Side-chain swaps in a minibinder against an HTH cro/C1-type domain-containing protein

The target is an HTH cro/C1-type domain-containing protein.

Target sequence: MHDMQRRTIDDTPILRSSDNVFADLGLPDADKLKIKTALVVEIRKALRTLGLTQQAAAKRMGISQPKVSGMMRGDFSNLSERKLMDCLNRLGYDIEIKLHPTSAVQGHLTLTVA

Starting binder sequence: SIDFVEILRENFDLDESMILVLVLLRRLDQMPDPNSPEIKEHKRSLKKFKKYLDKKEEELEEEEEEEQ

Folding the sequences together gives this model.
Amino acid sequence: MHDMQRRTIDDTPILRSSDNVFADLGLPDADKLKIKTALVVEIRKALRTLGLTQQAAAKRMGISQPKVSGMMRGDFSNLSERKLMDCLNRLGYDIEIKLHPTSAVQGHLTLTVA
Amino acid sequence: SIDFVEILRENFDLDESMILVLVLLRRLDQMPDPNSPEIKEHKRSLKKFKKYLDKKEEELEEEEEEEQ
């Protein structure tokens, strides 16, 4: 969870560059990339906590070892959000999706670890 | 322009920063003009920051080994 400067909705300049670094760079699908990256971060943390080798992690997550190695190098375009969530399920995470009405003009998606 | 290293340093932990740096570096190589001065400077600063993160991770691993 980052503690970025609070974004204001009035005409005061918004530090949107802190909301999504991929969007700041002009990348396509920046929102999807942000969520995938957050999921991969949690996978990395889980593998360290469990002390798993990449080979053991691949077996546990049900994906090939090259895909595990790739995601740890920042390459996970060939893995969907749903597949990444399944990987976390296999590593011992329950995933709960809660919907909250937003007061903003558009809702957003975040990942929070309990 | 945008200082991605400052954003990463101020807002993310070690694991988050490591993955974000790697993703950013890969995507900068895929930009339409990857050799522009701005893209080159982003790459330079992110690579330097990655070296810092690698060192930080090694320091934490050494501390854990010494505590056993």
């Amino acid at each position: 969870m980052h503690d970025m400067q609070r974004r204001t909705i009035d005409d005061t300049p918004i530090l949107r560059s802190s909301d999504n670094v991929f969007a700041d760079l002009g990348l396509p699908d920046a929102d999807k990339l942000k969520i995938k990256t957050a999921l991969v971060v949690e996978i990395r943390k889980a593998l360290r906590t469990l002390g798993l080798t990449q080979q053991a992690a691949a077996k546990r997550m049900g994906i090939s070892q090259p895909k595990v190695s790739g995601m740890m190098r920042g390459d996970f375009s060939n893995l969907s959000e749903r597949k990444l969530m399944d990987c976390l399920n296999r590593l011992g995470y329950d995933i709960e999706i809660k919907l909250h009405p937003t007061s903003a003009v558009q809702g957003h998606l975040t990942l929070t670890v309990a | 322009s945008i200082d991605f290293v400052e954003i990463l340093r101020e807002n993310f932990d070690l694991d988050e920063s490591m993955i974000l740096v790697l993703v950013l570096l890969r995507r900068l190589d895929q930009m339409p003009d990857p050799n522009s001065p701005e893209i080159k400077e982003h790459k330079r600063s992110l690579k330097k920051f990655k070296k810092y993160l690698d060192k930080k991770e090694e320091e934490l691993e050494e501390e854990e080994e010494e505590e056993q």

All structures and effects on binding described here are computed predictions, presumably reasonable as guesses, and none has been measured.

The first trial puts lysine in place of the binder's Arg26 and ranks about level with the starting design, which is retained. From the second helix, arginine forms a salt bridge with target Asp75 and touches the adjacent Gly74. Lysine gives up the glycine contact but keeps the bridge, suggesting that either positive side chain can serve here.

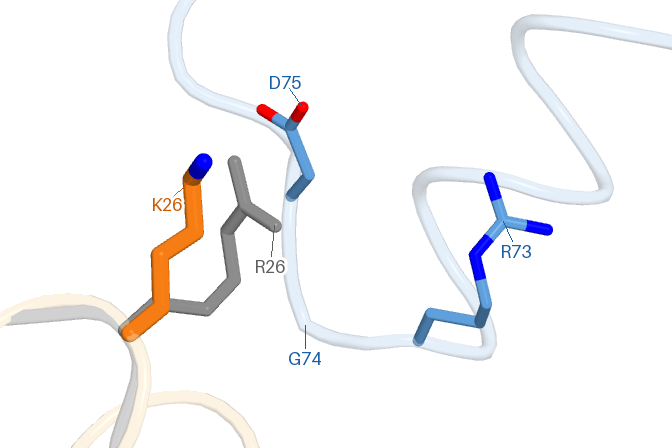
Lysine in place of Arg26, with the old side chain gray, the new one orange and target Arg73, Gly74 and Asp75 blue. The close-ups each come from a single predicted structure, whose polar contacts are dashed; the text counts only contacts that most of the models share.

Leucine in place of Asn11, in the binder's first helix, ranks worse and is dropped. The asparagine has no steady partner on the target, and leucine only grazes target Arg16. A hydrophobic group left with little to bury against may be the cost.

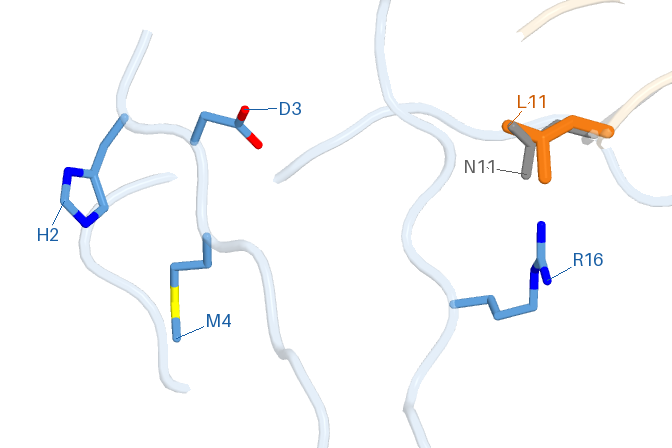
Leucine in place of Asn11, shown with target His2, Asp3, Met4 and Arg16.

With lysine in place of Leu20 and aspartate in place of Glu57, the binder scores far below the starting design. Leu20 originally rests against target Phe22 and Thr37, while Glu57 pairs with target Arg44. The variant cannot be placed reliably on the target. Burying a charge and shortening a salt-bridge partner could each do harm, and neither swap is kept.

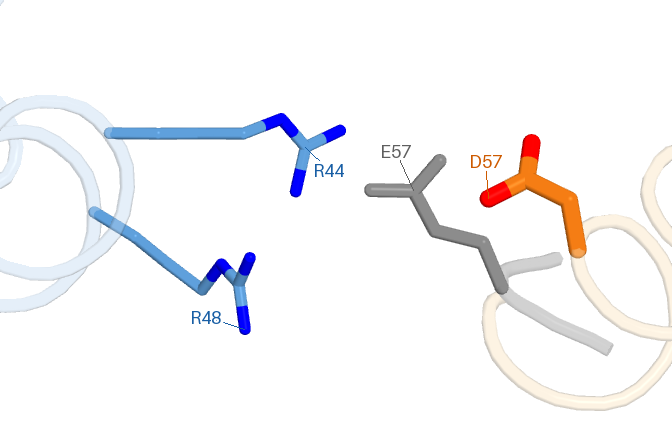
Aspartate in place of Glu57, overlaid on the earlier design's pose near target Arg44 and Arg48.

Alanine in place of Leu22, together with leucine in place of Glu66, ranks better and becomes the best design so far. Binder position 22 touches target Arg73 with either side chain, and position 66, in the third helix, has no lasting target contact before or after. The contacts do not explain the gain.

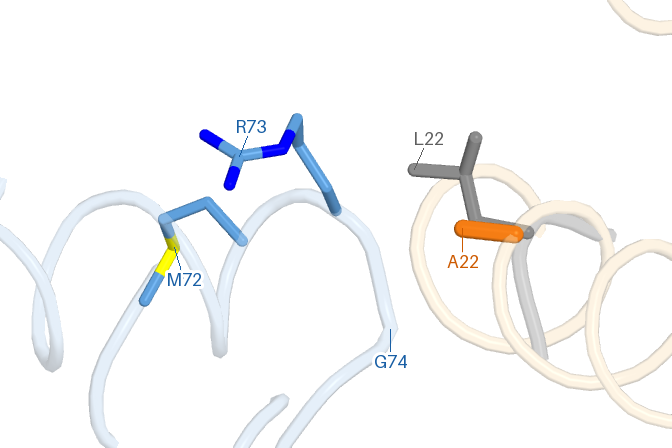
Alanine in place of Leu22, beside target Met72, Arg73 and Gly74.

Predicted affinity falls with glutamine in place of Asp13 and lysine in place of Arg26, so the pair is discarded. The binder's loop residue Asp13 had formed a salt bridge with target Lys45. In a shifted pose, the neutral glutamine lies against target Thr8, and binder Glu16 takes over the bridge. Lys26 still pairs with target Asp75 and made little difference alone, so suspicion falls mainly on the lost aspartate.

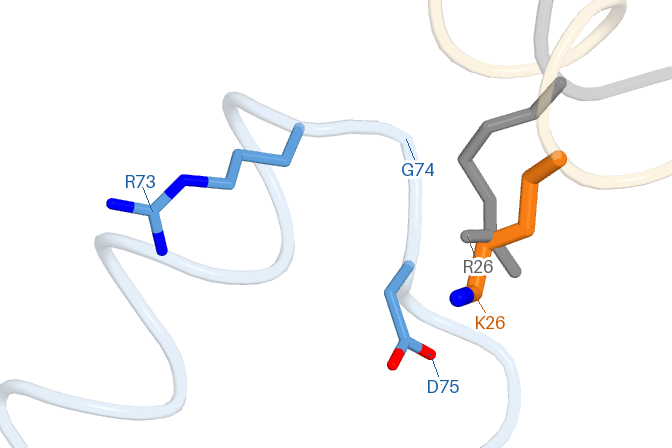
Lysine in place of Arg26, beside target Arg73, Gly74 and Asp75.

Valine in place of Ile19 is inferior by the score and is set aside. Isoleucine reaches from the binder's second helix to target Val40, Val41, Arg44 and Met72. Valine, one carbon smaller, reaches only the target valines, and binder Arg26 loses touch with target Gly74. This largely nonpolar patch seems to need the longer side chain.

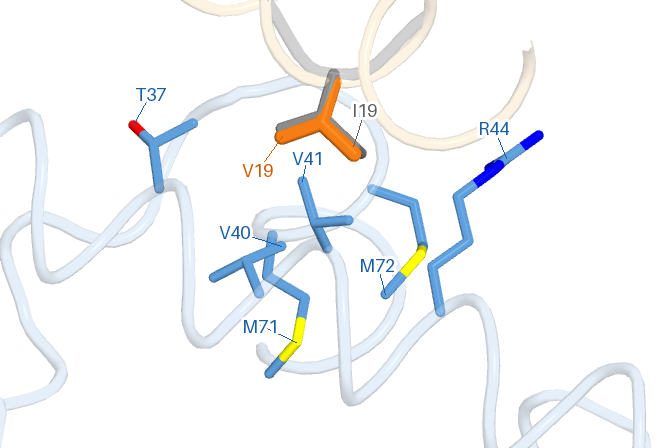
Valine in place of Ile19, among target residues including Val40, Val41, Arg44 and Met72.

A binder with histidine in place of Phe4 is predicted to bind more weakly and is not kept. Phenylalanine, in the first helix, covers target Val21, Asp24 and Leu25. Histidine loses the Asp24 contact, and neighbouring contacts rearrange. Its smaller, more polar ring is probably a poorer match for the target's valine and leucine.

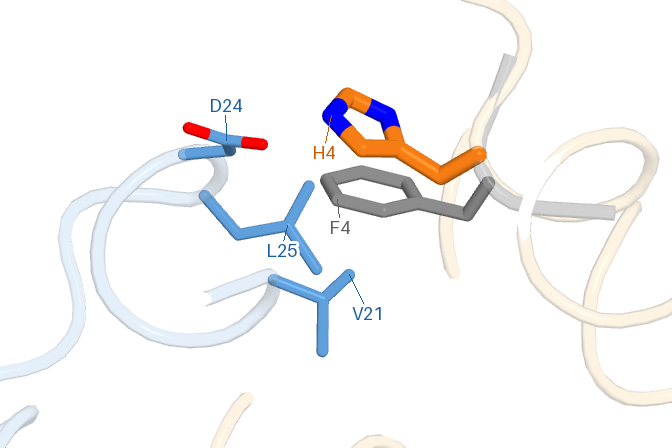
Histidine in place of Phe4, facing target Val21, Asp24 and Leu25.

The next trial combines aspartate in place of Leu14 with serine in place of Arg27, and it scores below the best design so far. The binder's long arginine lies along target Leu27 and Leu33, whereas serine reaches only the former. Binder position 14 has no steady target contact either way, though a charge there might disturb the binder's own fold. Either swap could be responsible, and both are dropped.

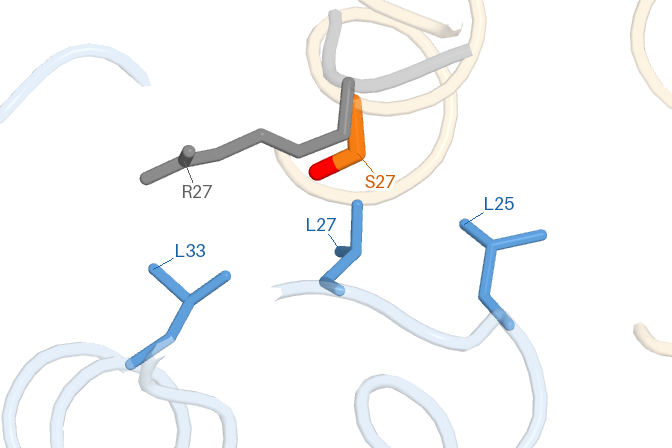
Serine in place of binder Arg27, near target Leu25, Leu27 and Leu33.

Alanine in place of Ile19 ranks far worse, and isoleucine stays. The remaining methyl group merely brushes target Thr37, Val41 and Arg44, and no longer reaches Val40 or Met72. Taken with the valine trial, this gives a graded pattern: the more side chain is removed, the larger the penalty, as expected if filling this patch matters.

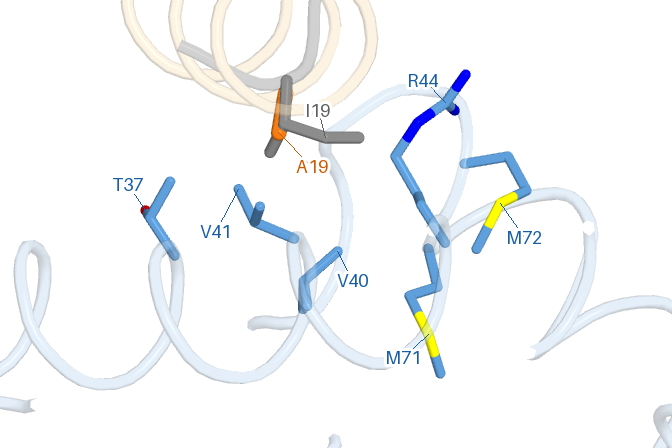
Alanine in place of Ile19, with target Thr37, Val40, Val41, Arg44, Met71 and Met72.

Predicted affinity rises with arginine in place of Leu60, and the swap is carried forward. Leucine makes no steady target contact from the third helix. Arginine lies against target Arg48, which also gains a salt bridge with binder Glu64. The new positive charge sits close to those of target Arg44 and Arg48, but arginines can stack, and the added contacts apparently outweigh the repulsion.

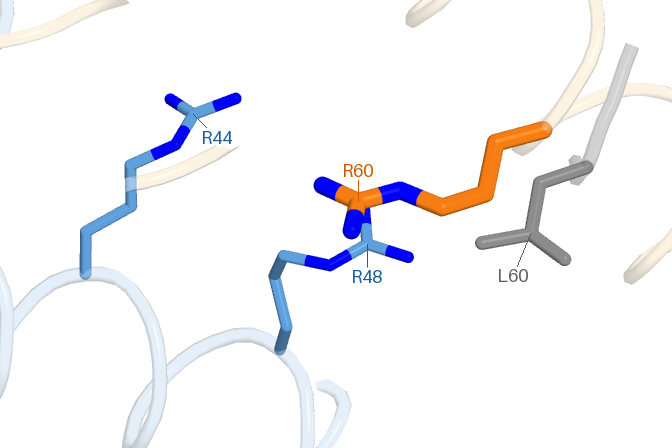
Arginine in place of Leu60, near target Arg44 and Arg48.

Alanine in place of Asp15 with glutamine in place of Val23 is far inferior by the score and is rejected. Asp15 had formed salt bridges with target Arg44 and Arg48, whereas alanine retains only a contact with target Lys45. Val23 had nestled among target Phe22, Leu33, Gly74 and Phe76, and the polar glutamine touches just the phenylalanines. Charge pairing and nonpolar packing suffer together, so their shares cannot be separated.

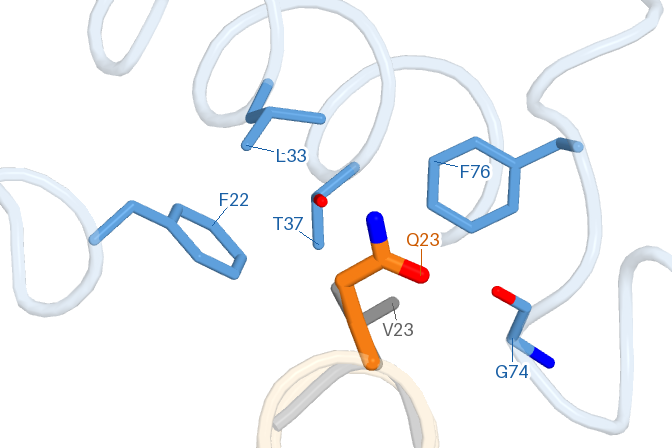
Glutamine in place of Val23, among target Phe22, Leu33, Thr37, Gly74 and Phe76.

With isoleucine in place of Asp13 and glutamate in place of Asp15, predicted affinity falls sharply, and both aspartates stay. Isoleucine cannot form the salt bridge with target Lys45 and only skims the target. Glutamate keeps the negative charge yet loses the bridges to target Arg44 and Arg48. Side-chain length may therefore matter at binder position 15, although the accompanying swap clouds that inference.

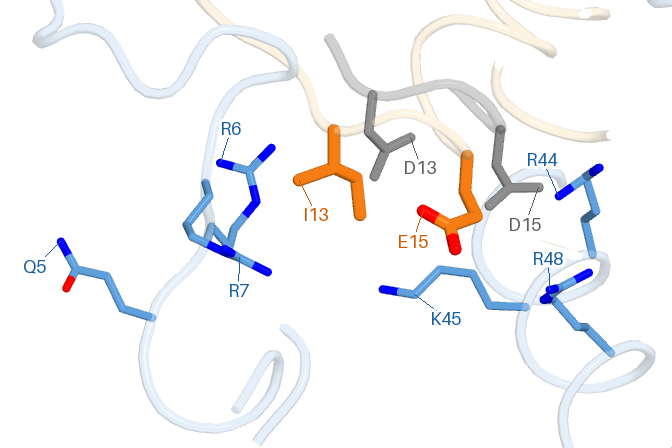
Glutamate in place of Asp15 and isoleucine in place of Asp13, with target residues including Arg44, Lys45 and Arg48.

Tryptophan in place of Asp15 and methionine in place of Glu16 together score far below the best design so far and are discarded. No dependable binding pose emerges. The aspartate had paired with target Arg44 and Arg48, and the glutamate had touched target Val41. Trading both acids for uncharged groups, one very bulky, plausibly spoils the match to this basic target helix.

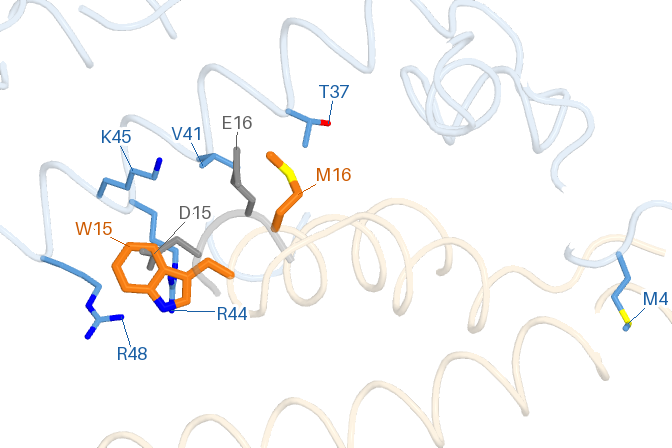
Tryptophan in place of Asp15 and methionine in place of Glu16, with target residues including Val41, Arg44, Lys45 and Arg48.

Given isoleucine in place of Leu20, the binder is predicted to bind more tightly and becomes the best design so far. Leucine touches target Phe22 and Thr37, while isoleucine touches only Phe22. Branching closer to the backbone may fit the aromatic ring better, but the contacts alone do not account for the improvement.

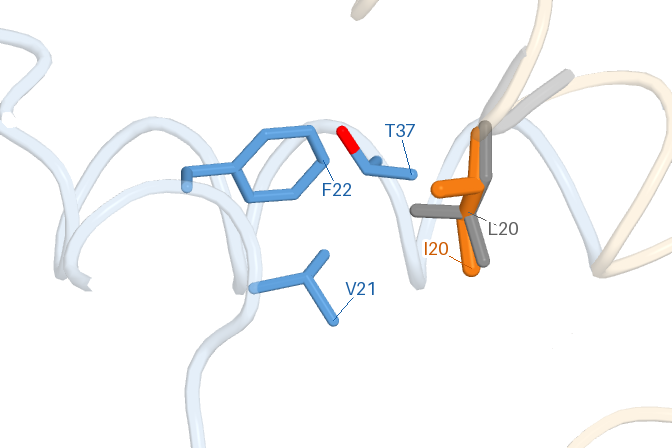
Isoleucine in place of Leu20, beside target Val21, Phe22 and Thr37.

Glutamate in place of binder Leu24 ranks worse and is not adopted. Leucine rests on target Phe22, whereas glutamate leaves that ring and makes only glancing contact with target Leu27. The pose shifts, drawing binder Ile2 and Phe4 away from target Asp24. A carboxylate, which is costly to remove from water, appears ill suited to this hydrophobic surface.

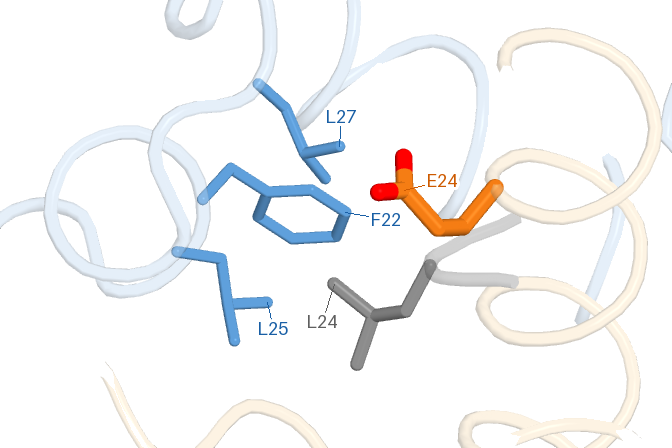
Glutamate in place of Leu24, near target Phe22, Leu25 and Leu27.

Methionine in place of Val23 scores below the best design so far, so valine remains. Methionine keeps the contacts with target Phe22, Leu33 and Gly74 but loses Phe76, and the binder again shifts. Since both side chains are nonpolar, the result suggests that this site also selects for a compact shape.

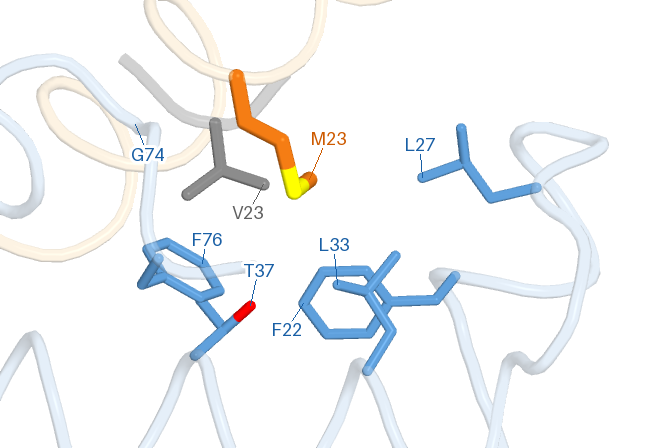
Methionine in place of Val23, among target residues including Phe22, Leu33, Gly74 and Phe76.

Arginine in place of Ile2, paired with glutamine in place of Glu57, is inferior by the score and is dropped. Arginine turns a simple contact with target Asp24 into a salt bridge, while glutamine reduces the salt bridge with target Arg44 to a hydrogen bond. A new ion pair near the binder's end may not repay the one lost, but neither swap is tested alone.

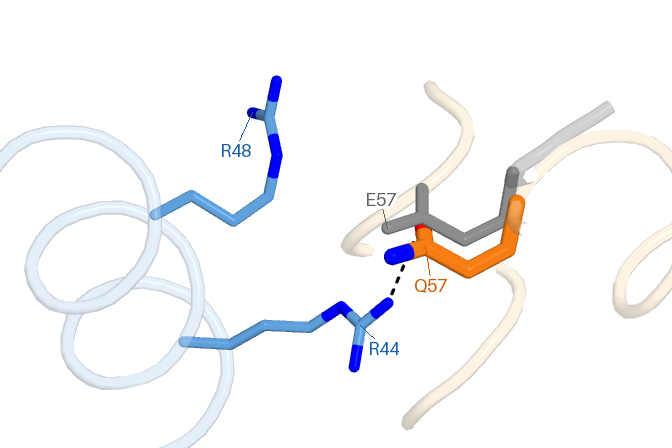
Glutamine in place of Glu57, near target Arg44 and Arg48.

Predicted affinity falls with aspartate in place of Arg60, and the arginine is kept. An acid might seem the natural partner for target Arg44 and Arg48, yet the short aspartate makes no steady target contact. Target Arg48 loses both the arginine lying against it and its bridge to binder Glu64. Reach seems to count for more here than opposite charge.

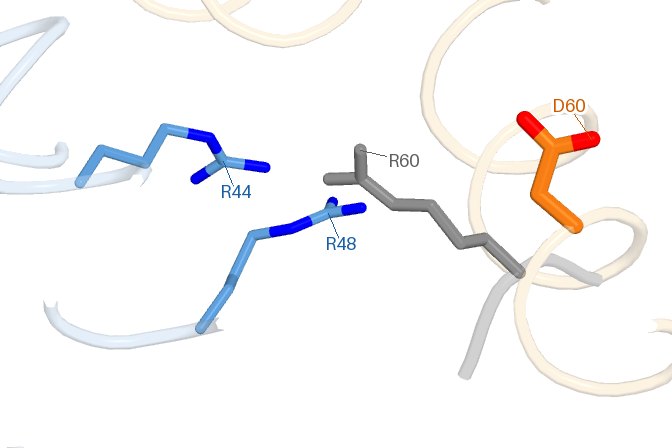
Aspartate in place of Arg60, shown with target Arg44 and Arg48.

Leucine in place of Ala22 restores the starting residue and ranks about the same, leaving the best design so far unchanged. Both side chains touch target Arg73. The tie casts doubt on alanine as the source of the earlier joint gain with Leu66, although the binder has since changed elsewhere.

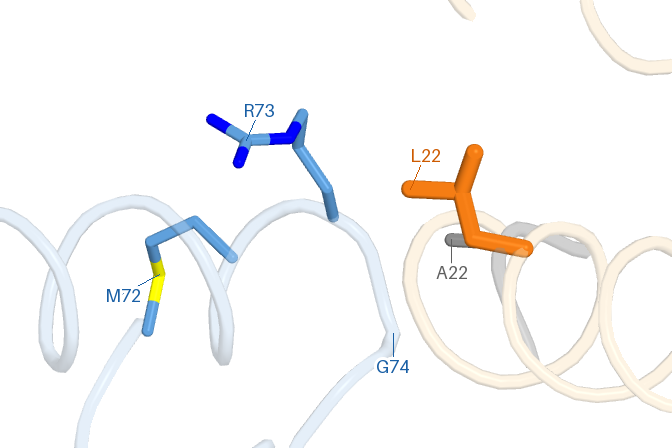
Leucine in place of Ala22, beside target Met72, Arg73 and Gly74.

The best design overall carries isoleucine in place of Leu20, alanine in place of Leu22, arginine in place of Leu60 and leucine in place of Glu66. It ranks far better than the starting design, and its interface is predicted with confidence.

Final binder sequence: SIDFVEILRENFDLDESMIIVAVLLRRLDQMPDPNSPEIKEHKRSLKKFKKYLDKKEEEREEEEELEQ

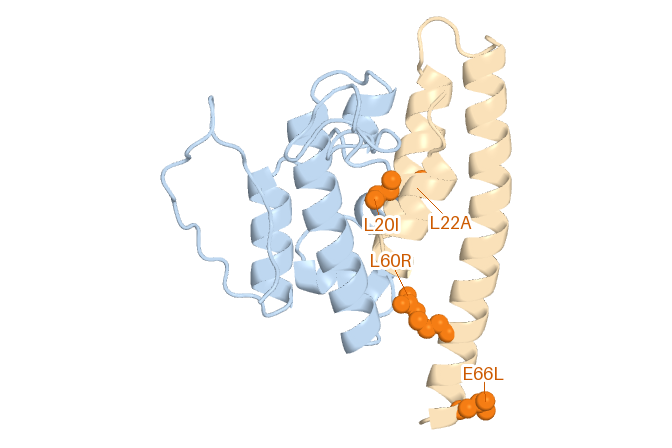
The final complex, with the target pale blue, the binder pale orange and side chains that differ from the start as orange spheres.

Against this target, the predictions favor a closely fitted nonpolar face on the binder's second helix. Ile19 fills the patch around target Val40, Val41 and Met72, compact Val23 sits among target Phe22, Leu33 and Phe76, and Ile20 and Leu24 also meet target Phe22. From the first helix, Phe4 extends the hydrophobic cover to target Val21 and Leu25.

Around that face, they favor binder acids opposite the target's basic helix: Asp13 for Lys45, Asp15 for Arg44 and Arg48, Glu57 for Arg44 and Glu64 for Arg48. This evidence comes from contacts and paired swaps, so each acid's own worth is uncertain. Binder position 60 does best with arginine among the residues tried, position 26 accepts arginine or lysine opposite target Asp75, and position 22 tolerates alanine or leucine. The changes to avoid, by these predictions, are shrinking Ile19, lengthening Val23, bringing polar or charged groups onto the nonpolar face and disturbing the acids, especially Asp15, since every variant that replaces it ranks far worse.